# A minibinder for PTS lactose/cellobiose transporter subunit IIA

The target is subunit IIA of the PTS lactose/cellobiose transporter from Coriobacteriales.

Target sequence: MTQNEAQAISLEIIANAGDAFSNFYQAIHSAREGNFNEADRLVEEGKKALNEAHNAQTRMLTEEAQGKDVPVGIIVAHSQDHLMSAILFECVAKEFILLYREKFQTAENQVVSKEVTS

Starting binder: SGFDFDDPDDRRFLRRIVRRALESHPDLEYAYGDMLEVVKLLALDNGAEDRVPELTADVREIYADVKRRREAAAQ

Predicted structure:
Amino acid sequence: MTQNEAQAISLEIIANAGDAFSNFYQAIHSAREGNFNEADRLVEEGKKALNEAHNAQTRMLTEEAQGKDVPVGIIVAHSQDHLMSAILFECVAKEFILLYREKFQTAENQVVSKEVTS
Amino acid sequence: SGFDFDDPDDRRFLRRIVRRALESHPDLEYAYGDMLEVVKLLALDNGAEDRVPELTADVREIYADVKRRREAAAQ
């Protein structure tokens, strides 16, 4: 793999990880407003972007495992920071969505309970 | 050899990456600082430290455009 190819893959990892992060961020916002269908859609879009970043990383790992030279520079290392941040944020976003979903369900149950006892 | 800052295809690709990052990130100022760092690191990896002022000017131009668009959309 050439240095140009490794650098281009690193930039694609940064871009795809950024897209994933943005989708997970927007998913939390949608869940906070009670829009859970949109939140779920945005999580799926974020996971697709994250998979693209993983696929790009795998291309480098596969070439190295085949004994090919893979030039590693600072930009390659920086791309991993973006990938790890997006992976962590997916976990955080899913937890916030669960919390908001339970909050809206609890509020809905309280309204139904009051109607029954009146 | 690495990324060629005189190749218009490489420059267009880099600018697209920068714009995509700035357009998508919820914290524009954080993304701007990160894109400045990305182009500096890419230049250093290619032994092209003398190109850093030019590359950071490209990032600043894209940032100014994205910031202007976000401000217009918020009005």

Every structure and outcome here is a computed prediction, untested by experiment.

## The two helices and the loop between them

What happens with Arg20Gln? In the binder's first helix, Arg20 forms salt bridges with target Glu12 and Asp19, hydrogen-bonds to Asn16 and rests against Ala15.

Result: Predicted affinity is about the same, and the starting design remains the running best. Gln20 touches and hydrogen-bonds to target Asp19, so the salt bridges appear dispensable.

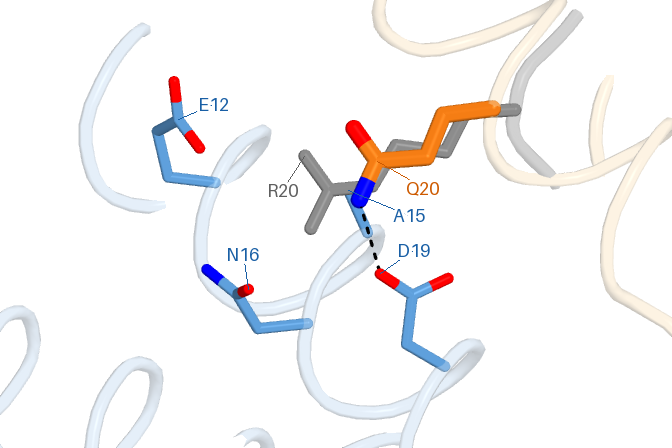
Arg20Gln, with the old side chain gray, the new one orange, and target Glu12, Ala15, Asn16 and Asp19 blue. These views use one predicted model apiece and draw its polar contacts as dashes; the text goes by what most predictions agree on, which may be fewer bonds.

How does Asp34Leu/Val38Ile fare in the second helix? Binder Asp34 hydrogen-bonds to target His78 and His82, while Val38 only grazes target Leu11, Ile14, Ile75 and His78.

Result: Predicted affinity is much lower, and the mutant cannot be placed reliably on the target. Leucine cannot hydrogen-bond to the histidines, and isoleucine adds bulk, so either swap could be responsible.

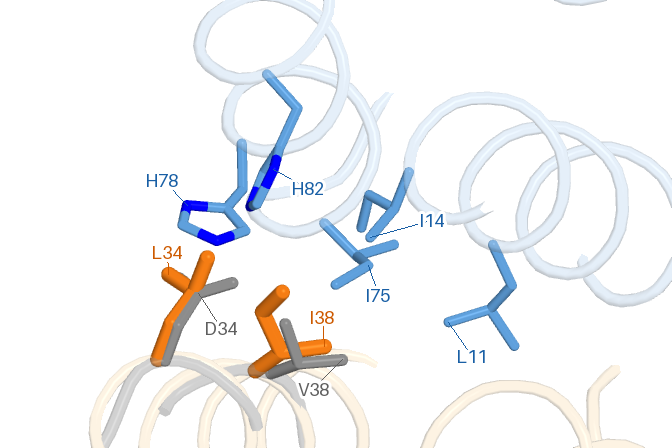
Asp34Leu/Val38Ile laid onto the earlier pose, with target Leu11, Ile14, Ile75, His78 and His82.

What about Arg20Leu, which puts a hydrocarbon where the binder's arginine meets target Glu12, Ala15, Asn16 and Asp19?

Result: This mutant has much lower predicted affinity and no dependable modelled position. Since glutamine is tolerated, this acidic patch probably needs a polar partner more than a positive charge.

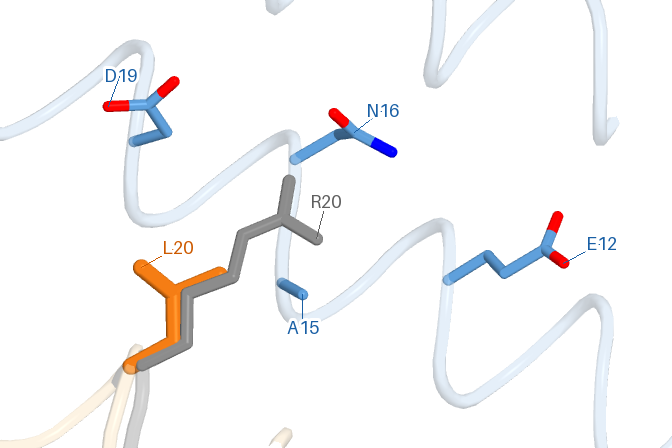
Arg20Leu beside target Glu12, Ala15, Asn16 and Asp19.

What do the larger side chains of Ser24Arg/Asp34Tyr do? Binder Ser24 has a backbone hydrogen bond with target Ser22, and Asp34 bonds to the target's histidines.

Result: Predicted affinity is far lower, and the arrangement of the complex is uncertain. Losing Asp34 is again a plausible cause, though the arginine may contribute.

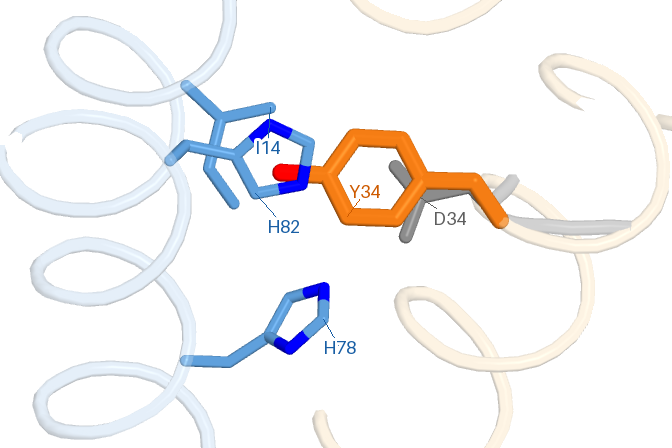
Asp34Tyr laid onto the earlier pose, with target Ile14, His78 and His82.

Where does Phe13Met/Ser24Thr lead? Binder Phe13 lies against target Ala8, Leu11 and Glu12, and Ser24 has its backbone bond with target Ser22.

Result: Predicted affinity is much lower, with no trustworthy complex to inspect. The missing ring or threonine's branching, often awkward in helices, might explain it.

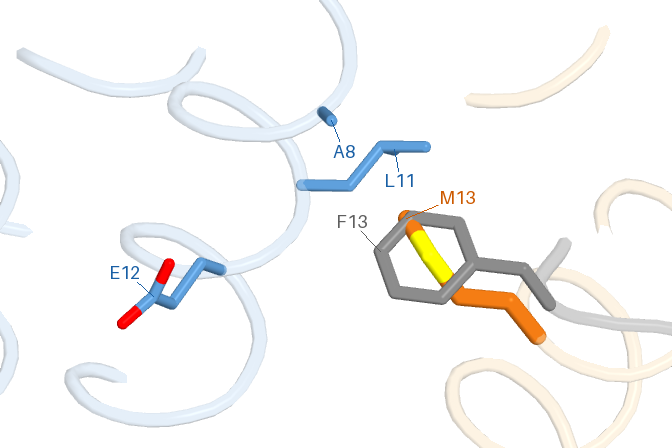
Phe13Met beside target Ala8, Leu11 and Glu12.

Does moving a branch matter in Leu41Ile? Binder Leu41, in the second helix, sits against target Ile74 and His78.

Result: Predicted affinity is essentially unchanged, and the swap is not kept. Ile41 retains those partners and adds target Ile75. Elsewhere, binder Phe3 gains packing against target Gln7, and binder Phe13 leaves target Glu12. Either hydrophobic shape seems to fit.

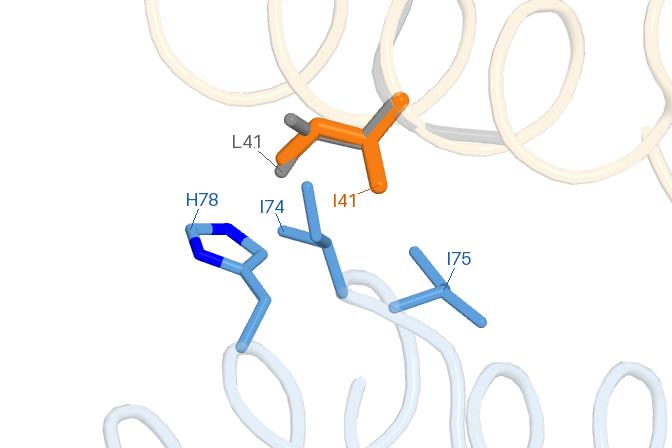
Leu41Ile beside target Ile74, Ile75 and His78.

What would you expect from His25Ser? Binder His25, in the loop between the helices, leans on target Phe21.

Result: Predicted affinity is higher, making this the running best. Ser25 has no lasting target contact, but binder Phe3 now nestles against target Gln7 and Ala8. A smaller loop residue may let the binder settle differently.

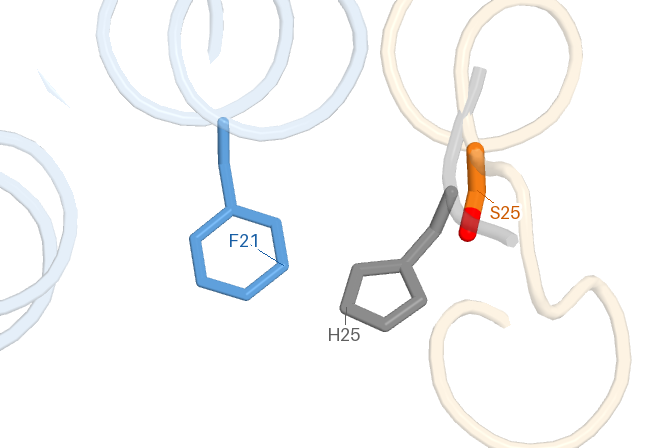
His25Ser beside target Phe21.

## The second helix and the N-terminal loop

How does Leu44Ile/Asp45Glu compare? Binder Leu44 has no steady partner on the target. Asp45 lies against target Gly73 and Ile74, hydrogen-bonds to the backbone of Ile74 and Ile75, and has a backbone bond with Gln3.

Result: Predicted affinity is lower. Glu45 keeps those contacts, adds a hydrogen bond to target Gln7 and presses against Ile75, while binder Ile44 stays unengaged. The contacts do not explain the decline.

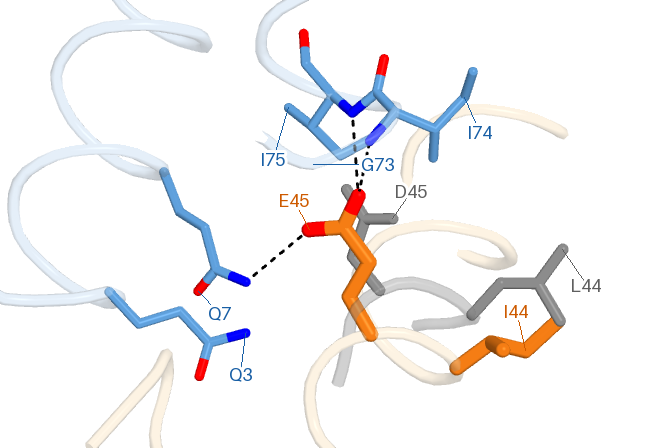
Leu44Ile/Asp45Glu with target Gln3, Gln7, Gly73, Ile74 and Ile75.

And Asp45Glu alone, lengthening the binder acid that meets target Gln3 and Gly73 through Ile75?

Result: Again predicted affinity is lower than for the running best. Glu45 reaches target Gln7 and still bonds to the backbone of Ile74 and Ile75, but loses Gln3. Binder Val38 also loses its packing against target Ile14, so the longer acid may shift the helix.

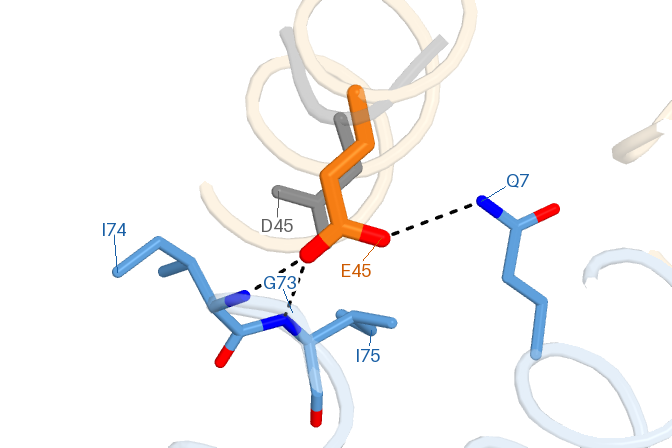
Asp45Glu beside target Gln7, Gly73, Ile74 and Ile75.

What does Gly2Tyr do in the binder's N-terminal loop, where Gly2 has a backbone hydrogen bond with target Gln3?

Result: Predicted affinity is far lower, and no convincing placement emerges. The loop may need glycine's flexibility, or lack room for a ring.

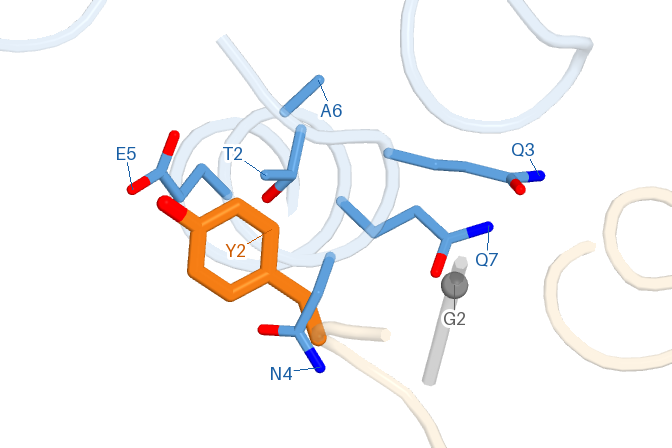
Gly2Tyr laid onto the earlier pose, with target Thr2 through Gln7.

What comes of Val38Ser/Asp45Glu? In the running best, binder Val38 rests on target Ile14, and Asp45 meets target Gln3 and Gly73 through Ile75.

Result: Predicted affinity is higher, and both swaps join the running best. Ser38 only brushes target Ile14, Ile75 and His78, while Glu45 bonds to target Gln7 and the Ile74 and Ile75 backbone. Binder Phe3 gains target Asn4, and binder Pro26 gains target Asn23 and Gln26. Binder Ile17 and Arg20 leave target Ala15, and Arg20 loses its bond to target Asn16.

Because Asp45Glu alone lowers predicted affinity, Val38Ser makes the difference here, perhaps by giving the helix room to accommodate the longer acid. Serine's effect without Glu45 is untested.

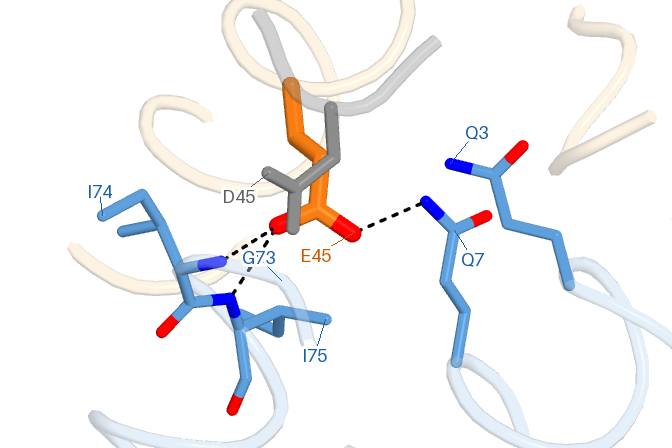
Asp45Glu with target Gln3, Gln7, Gly73, Ile74 and Ile75.

What if Asp10Leu/Glu45His replaces two binder acids? Asp10 hydrogen-bonds to target Asn4, and Glu45 to target Gln7 and the Ile74 and Ile75 backbone.

Result: The mutant's predicted affinity is much lower, and its position on the target is unresolved. Leucine cannot replace the bond to Asn4, and histidine probably suits backbone amides less well than a carboxylate does. Their effects cannot be separated.

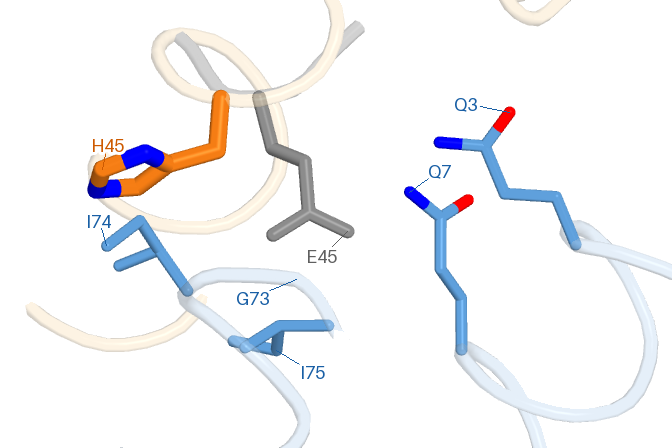
Glu45His laid onto the earlier pose, with target Gln3, Gln7, Gly73, Ile74 and Ile75.

## In and around the rim of the interface

Does the added methyl of Gly33Ala matter? Binder Gly33, in the second helix, makes no regular contact with the target.

Result: Predicted affinity is lower. Ala33 makes none either, so contacts offer no explanation.

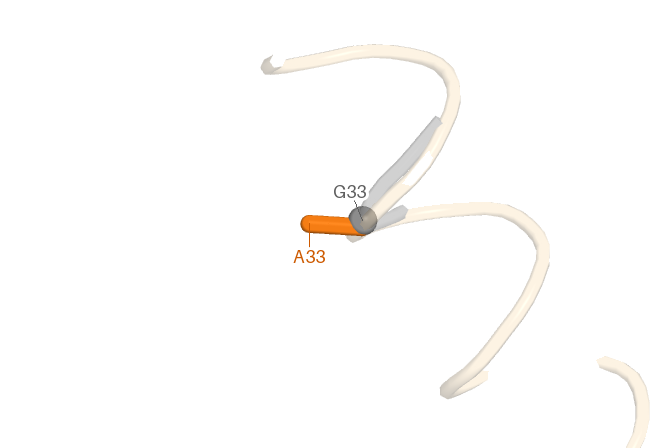
Gly33Ala, with no target residue near enough to draw.

What about Lys40Glu/Leu44Ile, at two second-helix positions that also lack steady target partners?

Result: Predicted affinity is higher, and this mutant becomes the running best. Neither new residue engages the target, and binder Phe13 loses its packing against target Leu11. An indirect effect on charge or helix shape is possible, but neither swap can be credited alone.

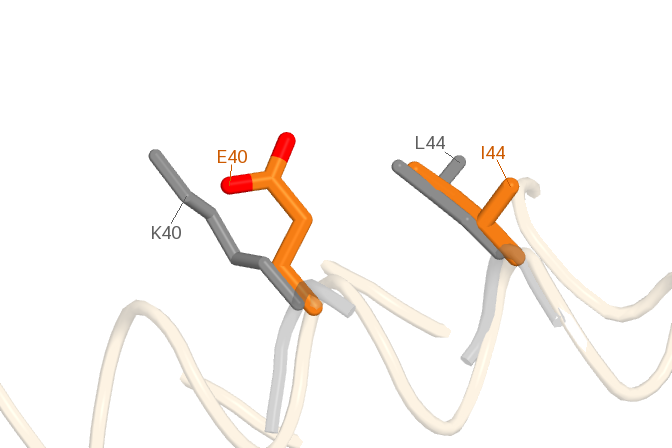
Lys40Glu/Leu44Ile, with no target residue near enough to draw.

How does Ser1Met/Arg20Lys fare? Binder Ser1 bonds backbone to backbone with target Asn4, and Arg20 by now only skims target Asn16.

Result: Predicted affinity stays about level, so neither swap is kept. Met1 preserves the bond, which needs no particular side chain, and Lys20 has no lasting target contact. Both side chains seem peripheral here.

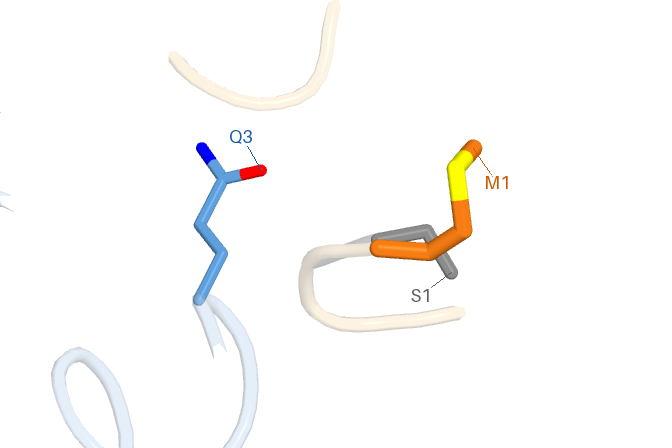
Ser1Met beside target Gln3.

What follows from Phe13Met/Ala21Ser in the first helix? Binder Phe13 rests on target Ala8, and Ala21 just reaches target Ala15.

Result: Predicted affinity is lower. Met13 still meets Ala8, and Ser21 grazes target Ala15 and Asp19. Binder Ile17 trades target Glu12 for Ala8, binder Ser24 bonds to target Asp19, and binder Pro26 exchanges packing against target Gln26 for a backbone hydrogen bond. Both mutants carrying Met13 lose ground, suggesting a role for the ring, though neither isolates it.

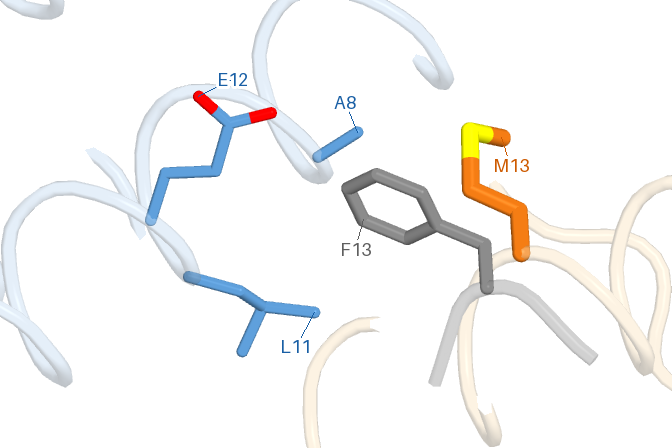
Phe13Met with target Ala8, Leu11 and Glu12.

## The whole interface

The overall best design carries His25Ser/Val38Ser/Lys40Glu/Leu44Ile/Asp45Glu. Its predicted affinity is much higher than the starting binder's, and its interface is modelled with confidence.

Final binder: SGFDFDDPDDRRFLRRIVRRALESSPDLEYAYGDMLESVELLAIENGAEDRVPELTADVREIYADVKRRREAAAQ

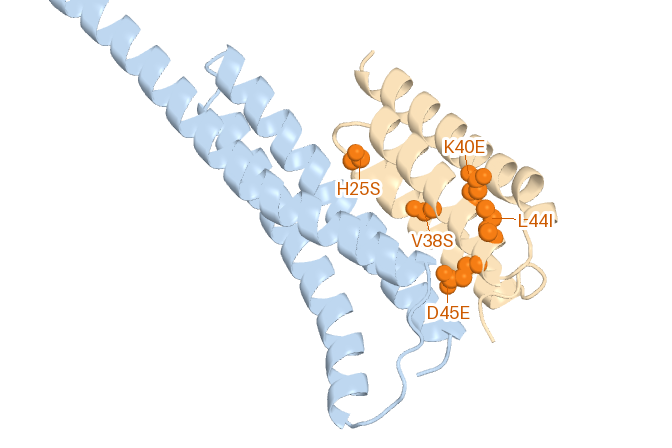
The final complex, with the target pale blue, the binder pale orange and side chains that differ from the start as orange spheres.

What does this target want? The predictions favor polar anchors around a hydrophobic middle. Binder Glu45 accepts hydrogen bonds from the target's Ile74 and Ile75 backbone and, like binder Asn46, bonds to target Gln7. Binder Asp10 and Asp34 engage target Asn4 and His82, respectively. Binder Phe3, Ile17 and Leu42 cover target Leu11, while binder Phe13, Tyr30 and Leu41 rest on target Ala8, Phe21 and His78, respectively. Binder Pro26 lies against target Ser22, Asn23 and Gln26.

Within the binder, the predictions also favor glycine at 2 and 33, serine at 25, serine at 38 alongside Glu45, and the Glu40/Ile44 pair away from the contact surface. Position 20 tolerates the polar side chains tried, and 41 takes leucine or isoleucine. The predictions argue against leucine at 20, tyrosine at 2, and Glu45 while Val38 remains. Less certainly, because the evidence comes from paired swaps, they also disfavor removing the ring at 13 or the acids at 10, 34 and 45.